# Fitting a nanobody to a Blautia cold-shock protein

How can a binder cover a surface that is partly oily and partly charged? This site on a cold-shock protein from Blautia is mostly helical, and it mixes leucines, valines and tyrosines with acidic side chains. Burying nonpolar groups is generally favorable, whereas taking water from a carboxylate is costly unless another partner replaces it.

The target sequence: MKHLKMEKSDYKRGRINKVYGTVKYYNQQKCYGFIGTSDGKEYFFHISGLNKNYGGKPNADDNVEFKVSEPNDKGSVCAYNVKPILTLNMVRKALGKEHLHLKSKKDEYGNRVWLVLDDNNTIQTSDKGMSLEEVWDYVNDYQELLDDSMKYPCGC

The starting nanobody, a single antibody domain: EVQLQESGGGLVQAGGSLRLSCAASGSTEGISVMGWYRQAPGKQREVVAVINPFRMAKYVDSVKGRFTISRDNAKNTVYLQMNSLKPEDTAVYYCNVKFLRDDIPDEWGKGTLVTVSS

Folding the sequences together gives this model.
Amino acid sequence: MKHLKMEKSDYKRGRINKVYGTVKYYNQQKCYGFIGTSDGKEYFFHISGLNKNYGGKPNADDNVEFKVSEPNDKGSVCAYNVKPILTLNMVRKALGKEHLHLKSKKDEYGNRVWLVLDDNNTIQTSDKGMSLEEVWDYVNDYQELLDDSMKYPCGC
Amino acid sequence: EVQLQESGGGLVQAGGSLRLSCAASGSTEGISVMGWYRQAPGKQREVVAVINPFRMAKYVDSVKGRFTISRDNAKNTVYLQMNSLKPEDTAVYYCNVKFLRDDIPDEWGKGTLVTVSS
């Protein structure tokens, strides 16, 4: 249980309330899902908690930023103002331009990981797989290197 | 703690070919983009070619169609096949490795000299 609302919320109110996580699943018929965070916690959200800029239904493995509600009368919290940071469709679009696509599998801890494949379904990375964020970072690191350099590429 | 070992440079006649290699050793986890840069005398270092772990490659326009970058992810090694070499390709060629984490600085090789005589 996070205890940030006593100390950190008083001086970092907006920044402390921001949490990052990954959509674990989303039930389209009942309009709810769960977001997992790196510390192993899961946060319930209803579709009404999606930020208006989400741009459609959540997918598993969407990377999101969200806020955590105050506990209700029963001590429960939920995720709200859920914003897309990195979605599966964003990655698929970028890879598709290069004739690459994604396949998921489970790692040894049960976490979903992604493989990048070409049009012949040849795996372009190790069979170990990677997170969706790692796929996106590799695509972005490469994309900018030749666009703006009259000298060294930017090391940002 | 990554060490880069370049090889394959030398003197070659115009129209000839060379193959550069750069092997990364040590703490190689998280290596992202590998690439080749070059610096001619009196000029700034410029990018020649880059390749990511998915083997997506880009080239500076002056080498397109003549140079091919490739990588062996199991050996953490990047290669540059240089064909149809021209005297303006004469430079010190540097291997560069970028990491997925942006708080880890790039690693650079010590460079290998390529001289193309007319």
């Amino acid at each position: 249980m996070k205890h940030l609302k006593m100390e950190k919320s008083d001086y970092k109110r907006g920044r402390i309330n921001k949490v990052y996580g990954t959509v674990k699943y989303y039930n389209q018929q009942k309009c709810y899902g769960f977001i997992g965070t790196s510390d192993g916690k899961e946060y319930f959200f209803h579709i009404s908690g999606l930020n208006k800029n989400y741009g459609g239904k959540p997918n598993a493995d969407d990377n999101v930023e969200f806020k955590v509600s105050e506990p209700n009368d029963k001590g429960s919290v939920c995720a709200y103002n859920v914003k897309p940071i990195l979605t599966l469709n964003m990655v698929r679009k970028a890879l598709g331009k290069e004739h690459l696509h994604l396949k998921s599998k489970k790692d040894e801890y049960g976490n979903r990981v992604w493989l990048v494949l070409d049009d012949n379904n040849t795996i372009q990375t190790s069979d170990k797989g990677m997170s969706l964020e790692e796929v996106w970072d590799y695509v972005n690191d490469y994309q900018e290197l030749l666009d703006d350099s009259m000298k060294y590429p930017c090391g940002c | 703690e990554v060490q880069l070992q370049e090889s394959g440079g030398g003197l070659v006649q115009a129209g000839g070919s060379l193959r550069l290699s750069c092997a990364a050793s040590g703490s190689t986890e998280g290596i992202s983009v590998m690439g080749w840069y070059r610096q001619a005398p009196g000029k700034q270092r410029e990018v020649v070619a880059v390749i990511n772990p998915f083997r997506m490659a880009k080239y500076v326009d002056s080498v397109k169609g003549r140079f091919t970058i490739s990588r062996d992810n199991a050996k953490n090694t990047v290669y540059l096949q240089m064909n149809s070499l021209k005297p303006e390709d004469t430079a010190v060629y540097y291997c560069n490795v970028k990491f997925l984490r942006d708080d880890i600085p790039d690693e650079w090789g010590k460079g290998t000299l390529v001289t193309v005589s007319s």

Residues are numbered sequentially along each chain, not by an antibody convention. Every structure and outcome here comes from computer prediction, with nothing measured at the bench.

At the start, the binder's CDR2 loop lies against the target's nonpolar residues, while CDR1 and CDR3 meet the helix carrying target Tyr138 and Asp141. Each trial alters the working design, the best so far, and all changes are in the binder.

## p.Phe99Trp and p.Arg101Gly

What happens when CDR3 gains a larger ring and loses an arginine? The modelled interface improves, and both changes enter the working design.

Neither old residue has a steady target contact, and Trp99 and Gly101 only graze target Asp141. Elsewhere, binder Val47 trades target Leu146 for Met150, which binder Lys58 also reaches. Glycine may let the loop settle more comfortably, but these small shifts explain little, and neither change can take sole credit.

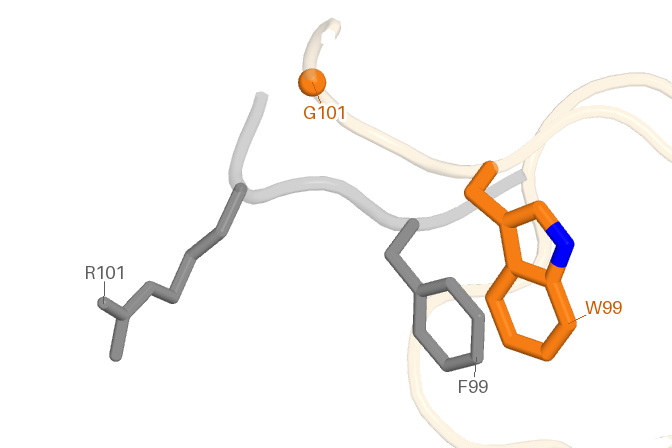
Binder changes p.Phe99Trp and p.Arg101Gly, with old side chains gray and new ones orange; target residues, blue in the close-ups, are too distant to appear here. Throughout, dashed lines are the polar contacts of just the one model drawn; the text follows the consensus of the predictions, so the two can differ.

## p.Ala57Leu

How does leucine fare at this CDR2 position? Computed binding goes down sharply, so the change is dropped.

Binder Ala57 hydrogen-bonds to target Tyr142 through its backbone, and the variant has no reliable docked arrangement. Leucine has the same backbone groups, so the contacts leave the loss unexplained, although its particular shape might disturb the loop.

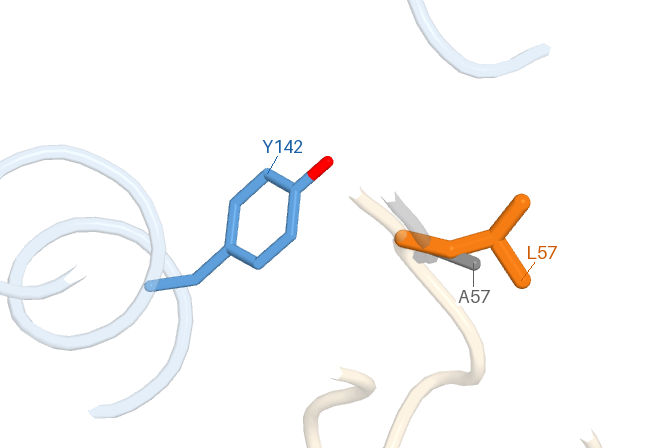
Binder p.Ala57Leu overlaid on the earlier pose, beside target Tyr142.

## p.Phe54Ile

Can a branched aliphatic side chain stand in for a ring in CDR2? The change is predicted to be very harmful, and phenylalanine stays.

Binder Phe54 nestles among target Val116, Thr125, Met130, Val135, Tyr138 and Val139. With isoleucine, the binder cannot be placed with confidence. Both residues are hydrophobic, which suggests that this pocket also selects for shape.

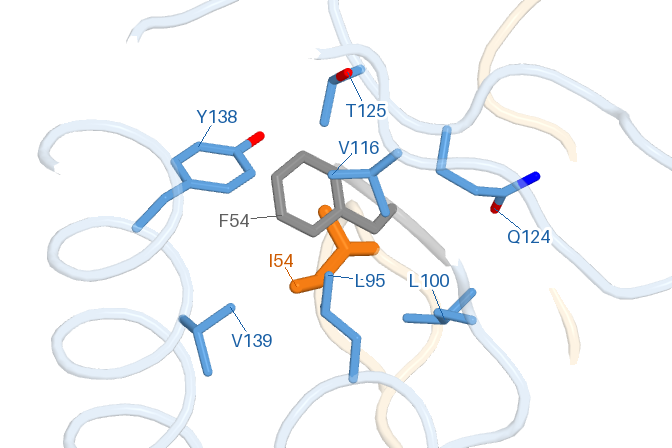
Binder p.Phe54Ile with target Leu95, Leu100, Val116, Gln124, Thr125, Tyr138 and Val139.

## p.Met56Ala

What follows from trimming a CDR2 methionine to a methyl group? The modelled interaction gets much weaker, and the change is discarded.

Binder Met56 rests against target Glu98, Leu100, Val139 and Tyr142, whereas the alanine variant yields no dependable pose. Methionine's long, flexible chain probably fills space that alanine cannot reach.

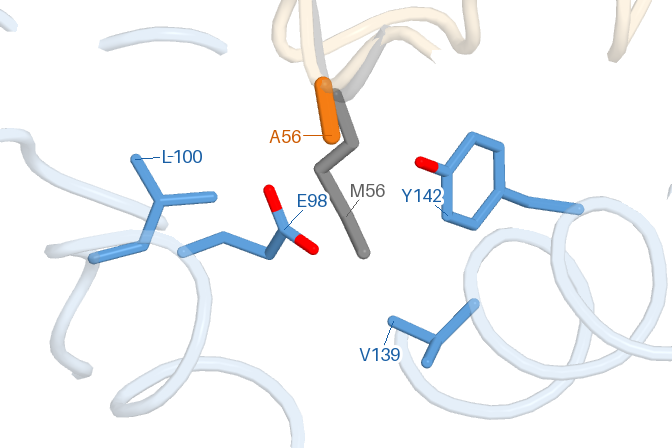
Binder p.Met56Ala overlaid on the earlier pose, with target Glu98, Leu100, Val139 and Tyr142.

## p.Leu100Arg

What does a positive charge do at this CDR3 position? It is expected to enhance affinity, and it joins the working design.

The binder's Leu100 lies against target Asp137 and Tyr138. Arginine keeps those contacts, reaches Glu134 and forms salt bridges with both acids. Hydrogen bonds also appear from binder Asn52 to the backbone of target Tyr138, and from the backbone of binder Gly101 to target Asp141. Arginine likely suits this spot because its stem can pack while its tip pairs with carboxylates.

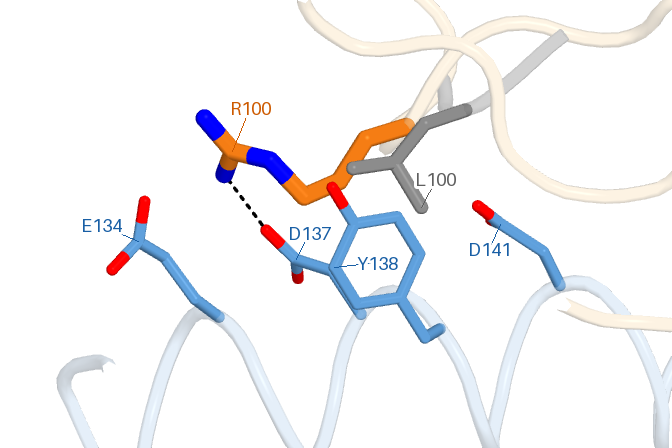
Binder p.Leu100Arg with target Glu134, Asp137, Tyr138 and Asp141.

## p.Val33Leu, p.Ala57Ile and p.Lys58Tyr

How does the interface respond to more nonpolar bulk in CDR1 and CDR2? Computed binding goes up, and all three changes are carried forward.

Binder Leu33 covers target Asp141, Tyr142 and Leu145, as valine does, and binder Ile57 retains the backbone bond to Tyr142. At binder position 58, lysine lies on target Tyr142 and Leu146, while tyrosine spreads over Leu145, Leu146 and Ser149. Binder Asn52 loses touch with target Tyr142, and binder Lys98 with target Leu145.

A ring plausibly suits those leucines, but the gain belongs to the set. Isoleucine's acceptance here suggests that size alone does not explain the leucine result at position 57.

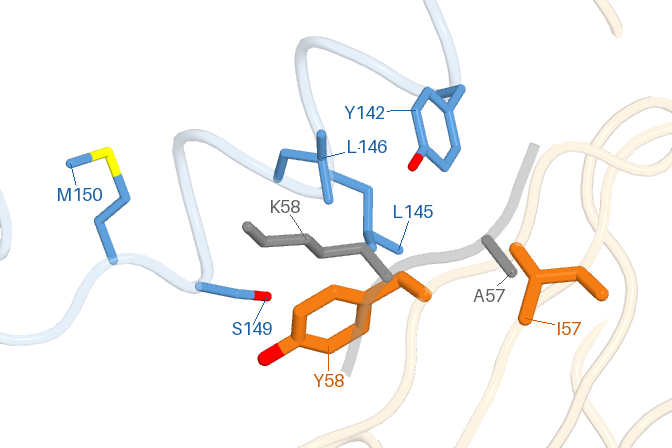
Binder p.Lys58Tyr and p.Ala57Ile with target Tyr142, Leu145, Leu146, Ser149 and Met150.

## p.Ser32Tyr

What comes of replacing a small CDR1 hydroxyl with a phenol? The modelled interface deteriorates badly, so serine remains.

Binder Ser32 touches target Tyr138 and hydrogen-bonds to Asp141. Tyrosine gives up that bond, bonds to the backbones of Tyr138 and Tyr142, and packs along the helix as far as Leu145. The whole binder shifts: its Tyr37 and Arg45 find new partners, but its Leu33 leaves target Asp141, its Val50 leaves Leu145, and its Asn52 loses the bond to Tyr138. The ring appears to win local contacts at the expense of the overall fit.

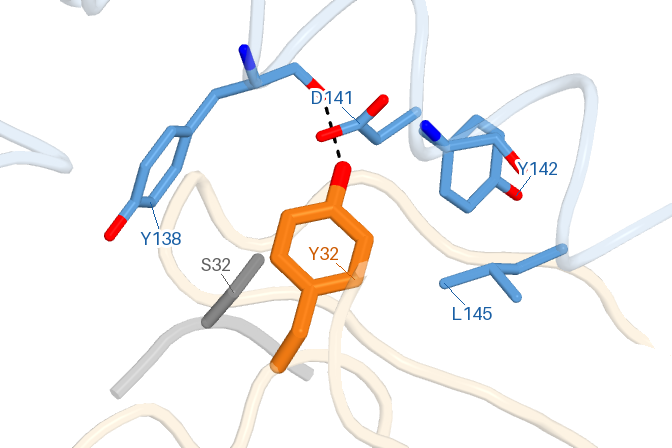
Binder p.Ser32Tyr with target Tyr138, Asp141, Tyr142 and Leu145.

## p.Gly30Lys, p.Ser32Thr and p.Phe54Ala

What if two CDR1 residues grow while a CDR2 residue shrinks? The combination is expected to reduce affinity greatly and is set aside.

Beforehand, binder Gly30 brushes target Tyr138, Ser32 bonds to target Asp141, and Phe54 fills its pocket, now also touching target Gln124. Afterward, no convincing complex emerges. Emptying the pocket is a likely cause, though the CDR1 changes may contribute.

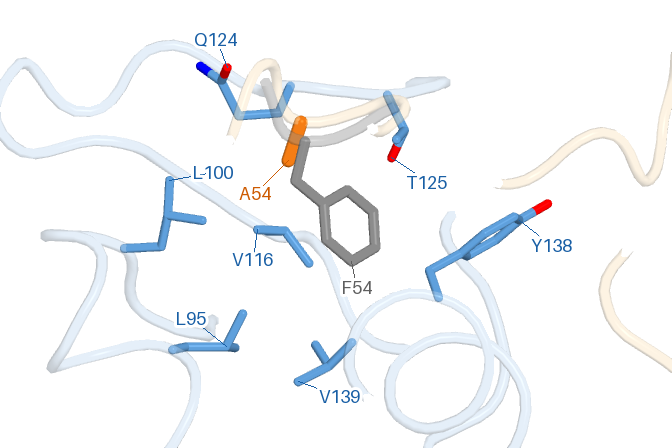
Binder p.Phe54Ala overlaid on the earlier pose, with target residues including Val116, Tyr138 and Val139.

## p.Phe54Tyr

How much difference does one hydroxyl on the ring make? The modelled interaction gets far weaker, and the working design keeps phenylalanine.

The packing of binder Phe54 against target Val116, Met130, Val135 and their neighbors gives way to an uncertain placement. The hydroxyl may crowd the pocket or be buried without a hydrogen-bond partner.

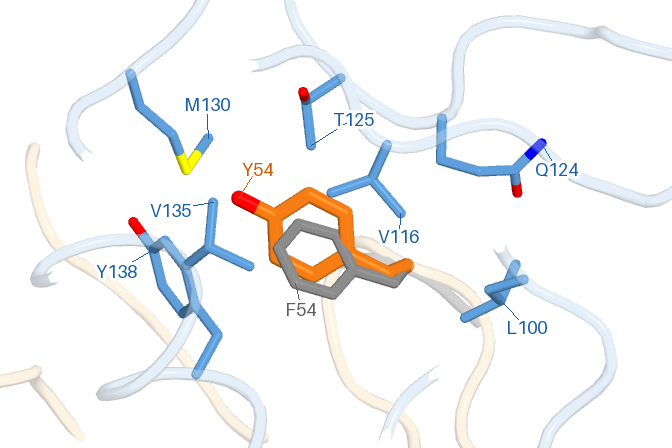
Binder p.Phe54Tyr overlaid on the earlier pose, with target residues including Val116, Met130 and Val135.

## p.Ile31Phe and p.Pro53Thr

How do an aromatic residue in CDR1 and a polar one in CDR2 fare together? Computed binding falls steeply, and neither is kept.

Binder Ile31 skims target Tyr138 and Pro53 sits against it, but the variant has no trustworthy pose. Phenylalanine might crowd that tyrosine, or threonine might offer it a poorer surface; this trial cannot separate the two.

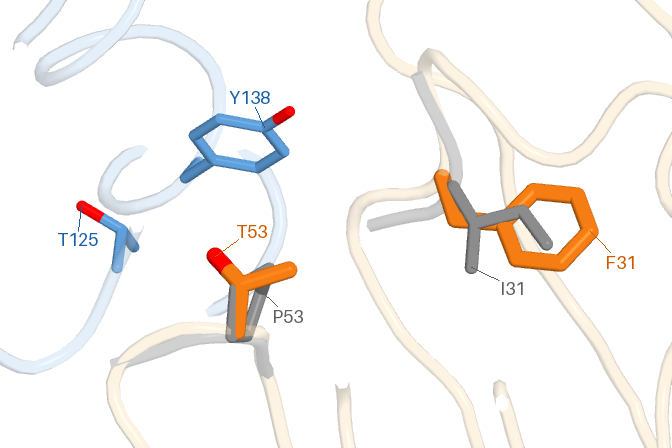
Binder p.Pro53Thr and p.Ile31Phe overlaid on the earlier pose, with target Thr125 and Tyr138.

## p.Tyr58Lys and p.Arg100Leu

What happens when these positions return to their starting residues? The pair is predicted to be harmful, so Tyr58 and Arg100 stay.

Binder Lys58 trades target Leu145 and Ser149 for Tyr142 and Met150, keeping Leu146. Binder Leu100 still touches target Asp137 and Tyr138, but the salt bridges vanish, as do the hydrogen bonds from binder Asn52 and Gly101. This agrees with arginine's earlier benefit while leaving tyrosine's own share uncertain.

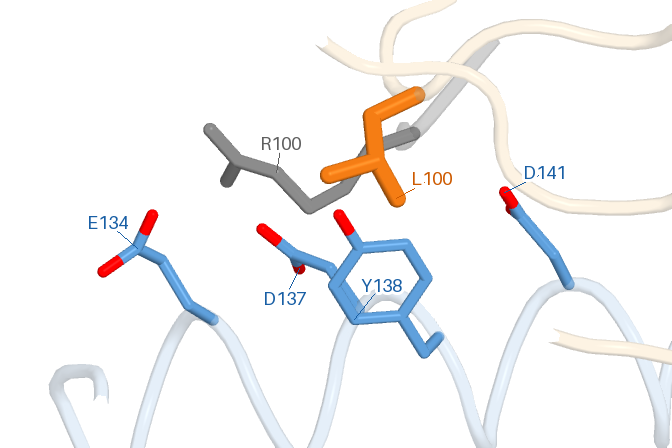
Binder p.Arg100Leu with target Glu134, Asp137, Tyr138 and Asp141.

## p.Gly30Arg and p.Pro53Val

What is the effect of arginine in CDR1 alongside valine in CDR2? The pair is predicted to be harmless but no real gain, and it is not adopted.

Binder Arg30 finds no lasting partner, losing glycine's faint touch on target Tyr138. Binder Val53 preserves proline's contact with Tyr138 and adds Thr125, while binder Arg100 gains a hydrogen bond to Tyr138 and binder Ser32 packs against target Asp141. A compact nonpolar residue seems able to replace proline, at least in this pairing.

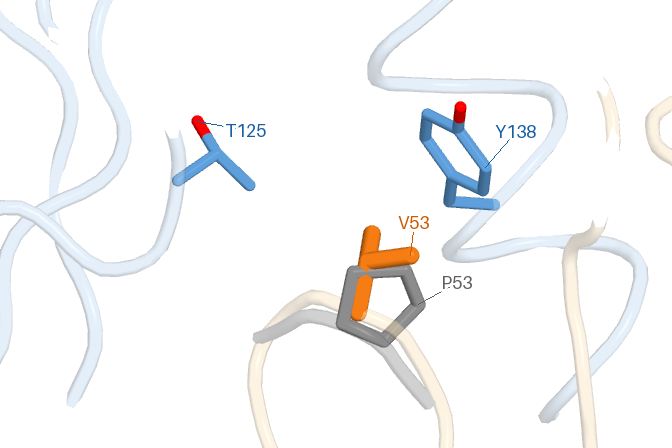
Binder p.Pro53Val with target Thr125 and Tyr138.

## p.Asp102Gly

Does removing a negative charge from CDR3 matter? Computed binding is essentially unchanged, and the working design keeps aspartate.

Binder Asp102 has no consistent target contact, and glycine only just reaches target Asp141. The position probably lies too far out for its charge to count.

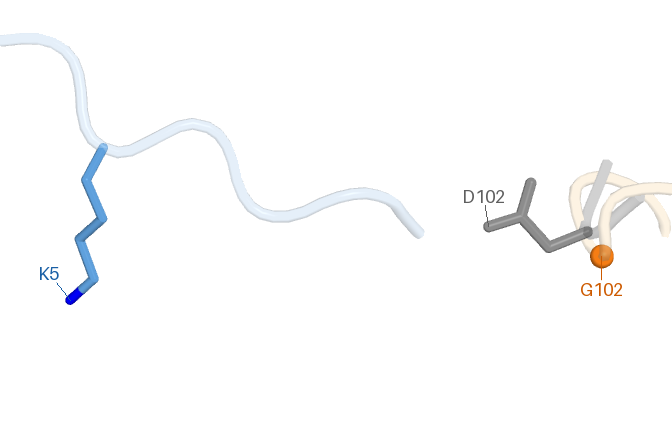
Binder p.Asp102Gly with target Lys5.

## p.Phe54Trp and p.Gly101Arg

What results from a larger CDR2 ring and a restored CDR3 arginine? The modelled interface deteriorates severely, and both changes are dropped.

Binder Phe54 occupies the pocket and the Gly101 backbone bonds to target Asp141, but the variant settles into no credible arrangement. Tryptophan may be too large, especially as the starting design docks with Arg101, yet neither change is tested alone.

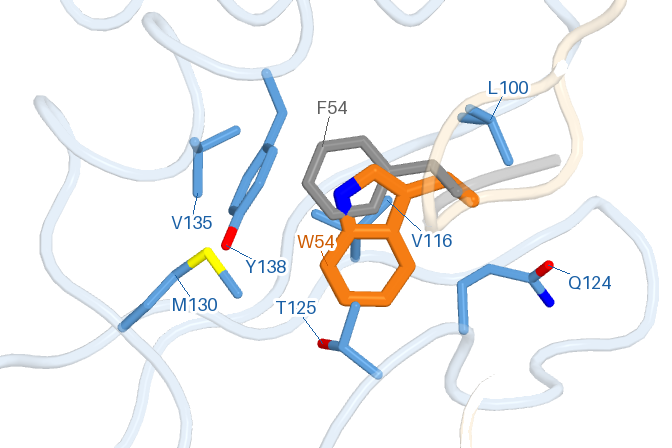
Binder p.Phe54Trp overlaid on the earlier pose, with target residues including Val116, Met130 and Val135.

## p.Pro53Lys

How does a long, charged side chain fare at this CDR2 position? It is expected to reduce affinity drastically, so proline stays.

The contact between binder Pro53 and target Tyr138 gives way to a complex that cannot be modelled confidently. Since valine appears tolerated, lysine's length or charge beside the nonpolar pocket is a likelier problem than the loss of proline's rigidity.

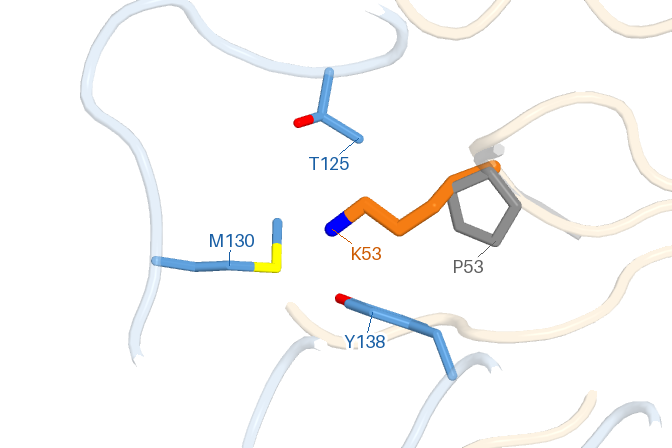
Binder p.Pro53Lys overlaid on the earlier pose, with target Thr125, Met130 and Tyr138.

## The resulting design

The best design overall carries p.Val33Leu, p.Ala57Ile, p.Lys58Tyr, p.Phe99Trp, p.Leu100Arg and p.Arg101Gly. Its modelled interaction is much stronger than the starting design's, although confidence in the interface is only moderate.

Its sequence: EVQLQESGGGLVQAGGSLRLSCAASGSTEGISLMGWYRQAPGKQREVVAVINPFRMIYYVDSVKGRFTISRDNAKNTVYLQMNSLKPEDTAVYYCNVKWRGDDIPDEWGKGTLVTVSS

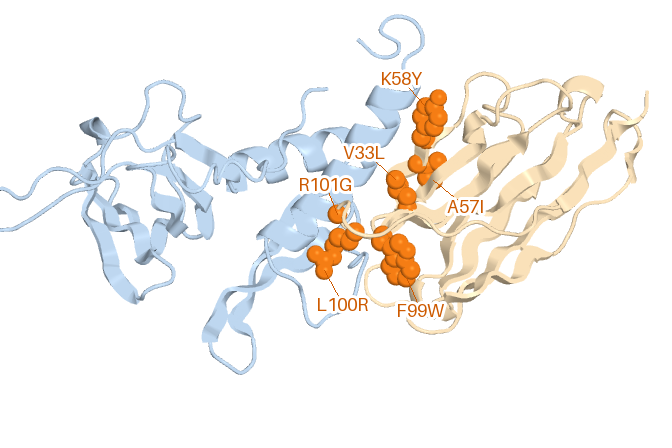
The final complex, with the target pale blue, the binder pale orange and side chains that differ from the start shown as orange spheres.

## What this target wants from a binder

The predictions favor a nonpolar CDR2 core: phenylalanine at binder position 54, in the pocket around target Val116, Met130 and Val135, and a long hydrophobic side chain such as methionine at 56. Beside them, position 53 suits compact proline or valine. Binder Leu33, Ile57 and Tyr58 are favored as a group along the helix from target Asp141 to Ser149.

At the acidic edge, the predictions favor binder Arg100 pairing with target Glu134 and Asp137, with small Ser32 and the Gly101 backbone bonding to target Asp141.

They argue against reshaping binder Phe54, shortening Met56, or placing tyrosine at 32, lysine at 53 or leucine at 57. Extra contacts or extra positive charge appear useful only where the side chain meets a suitable partner and leaves the core fit intact.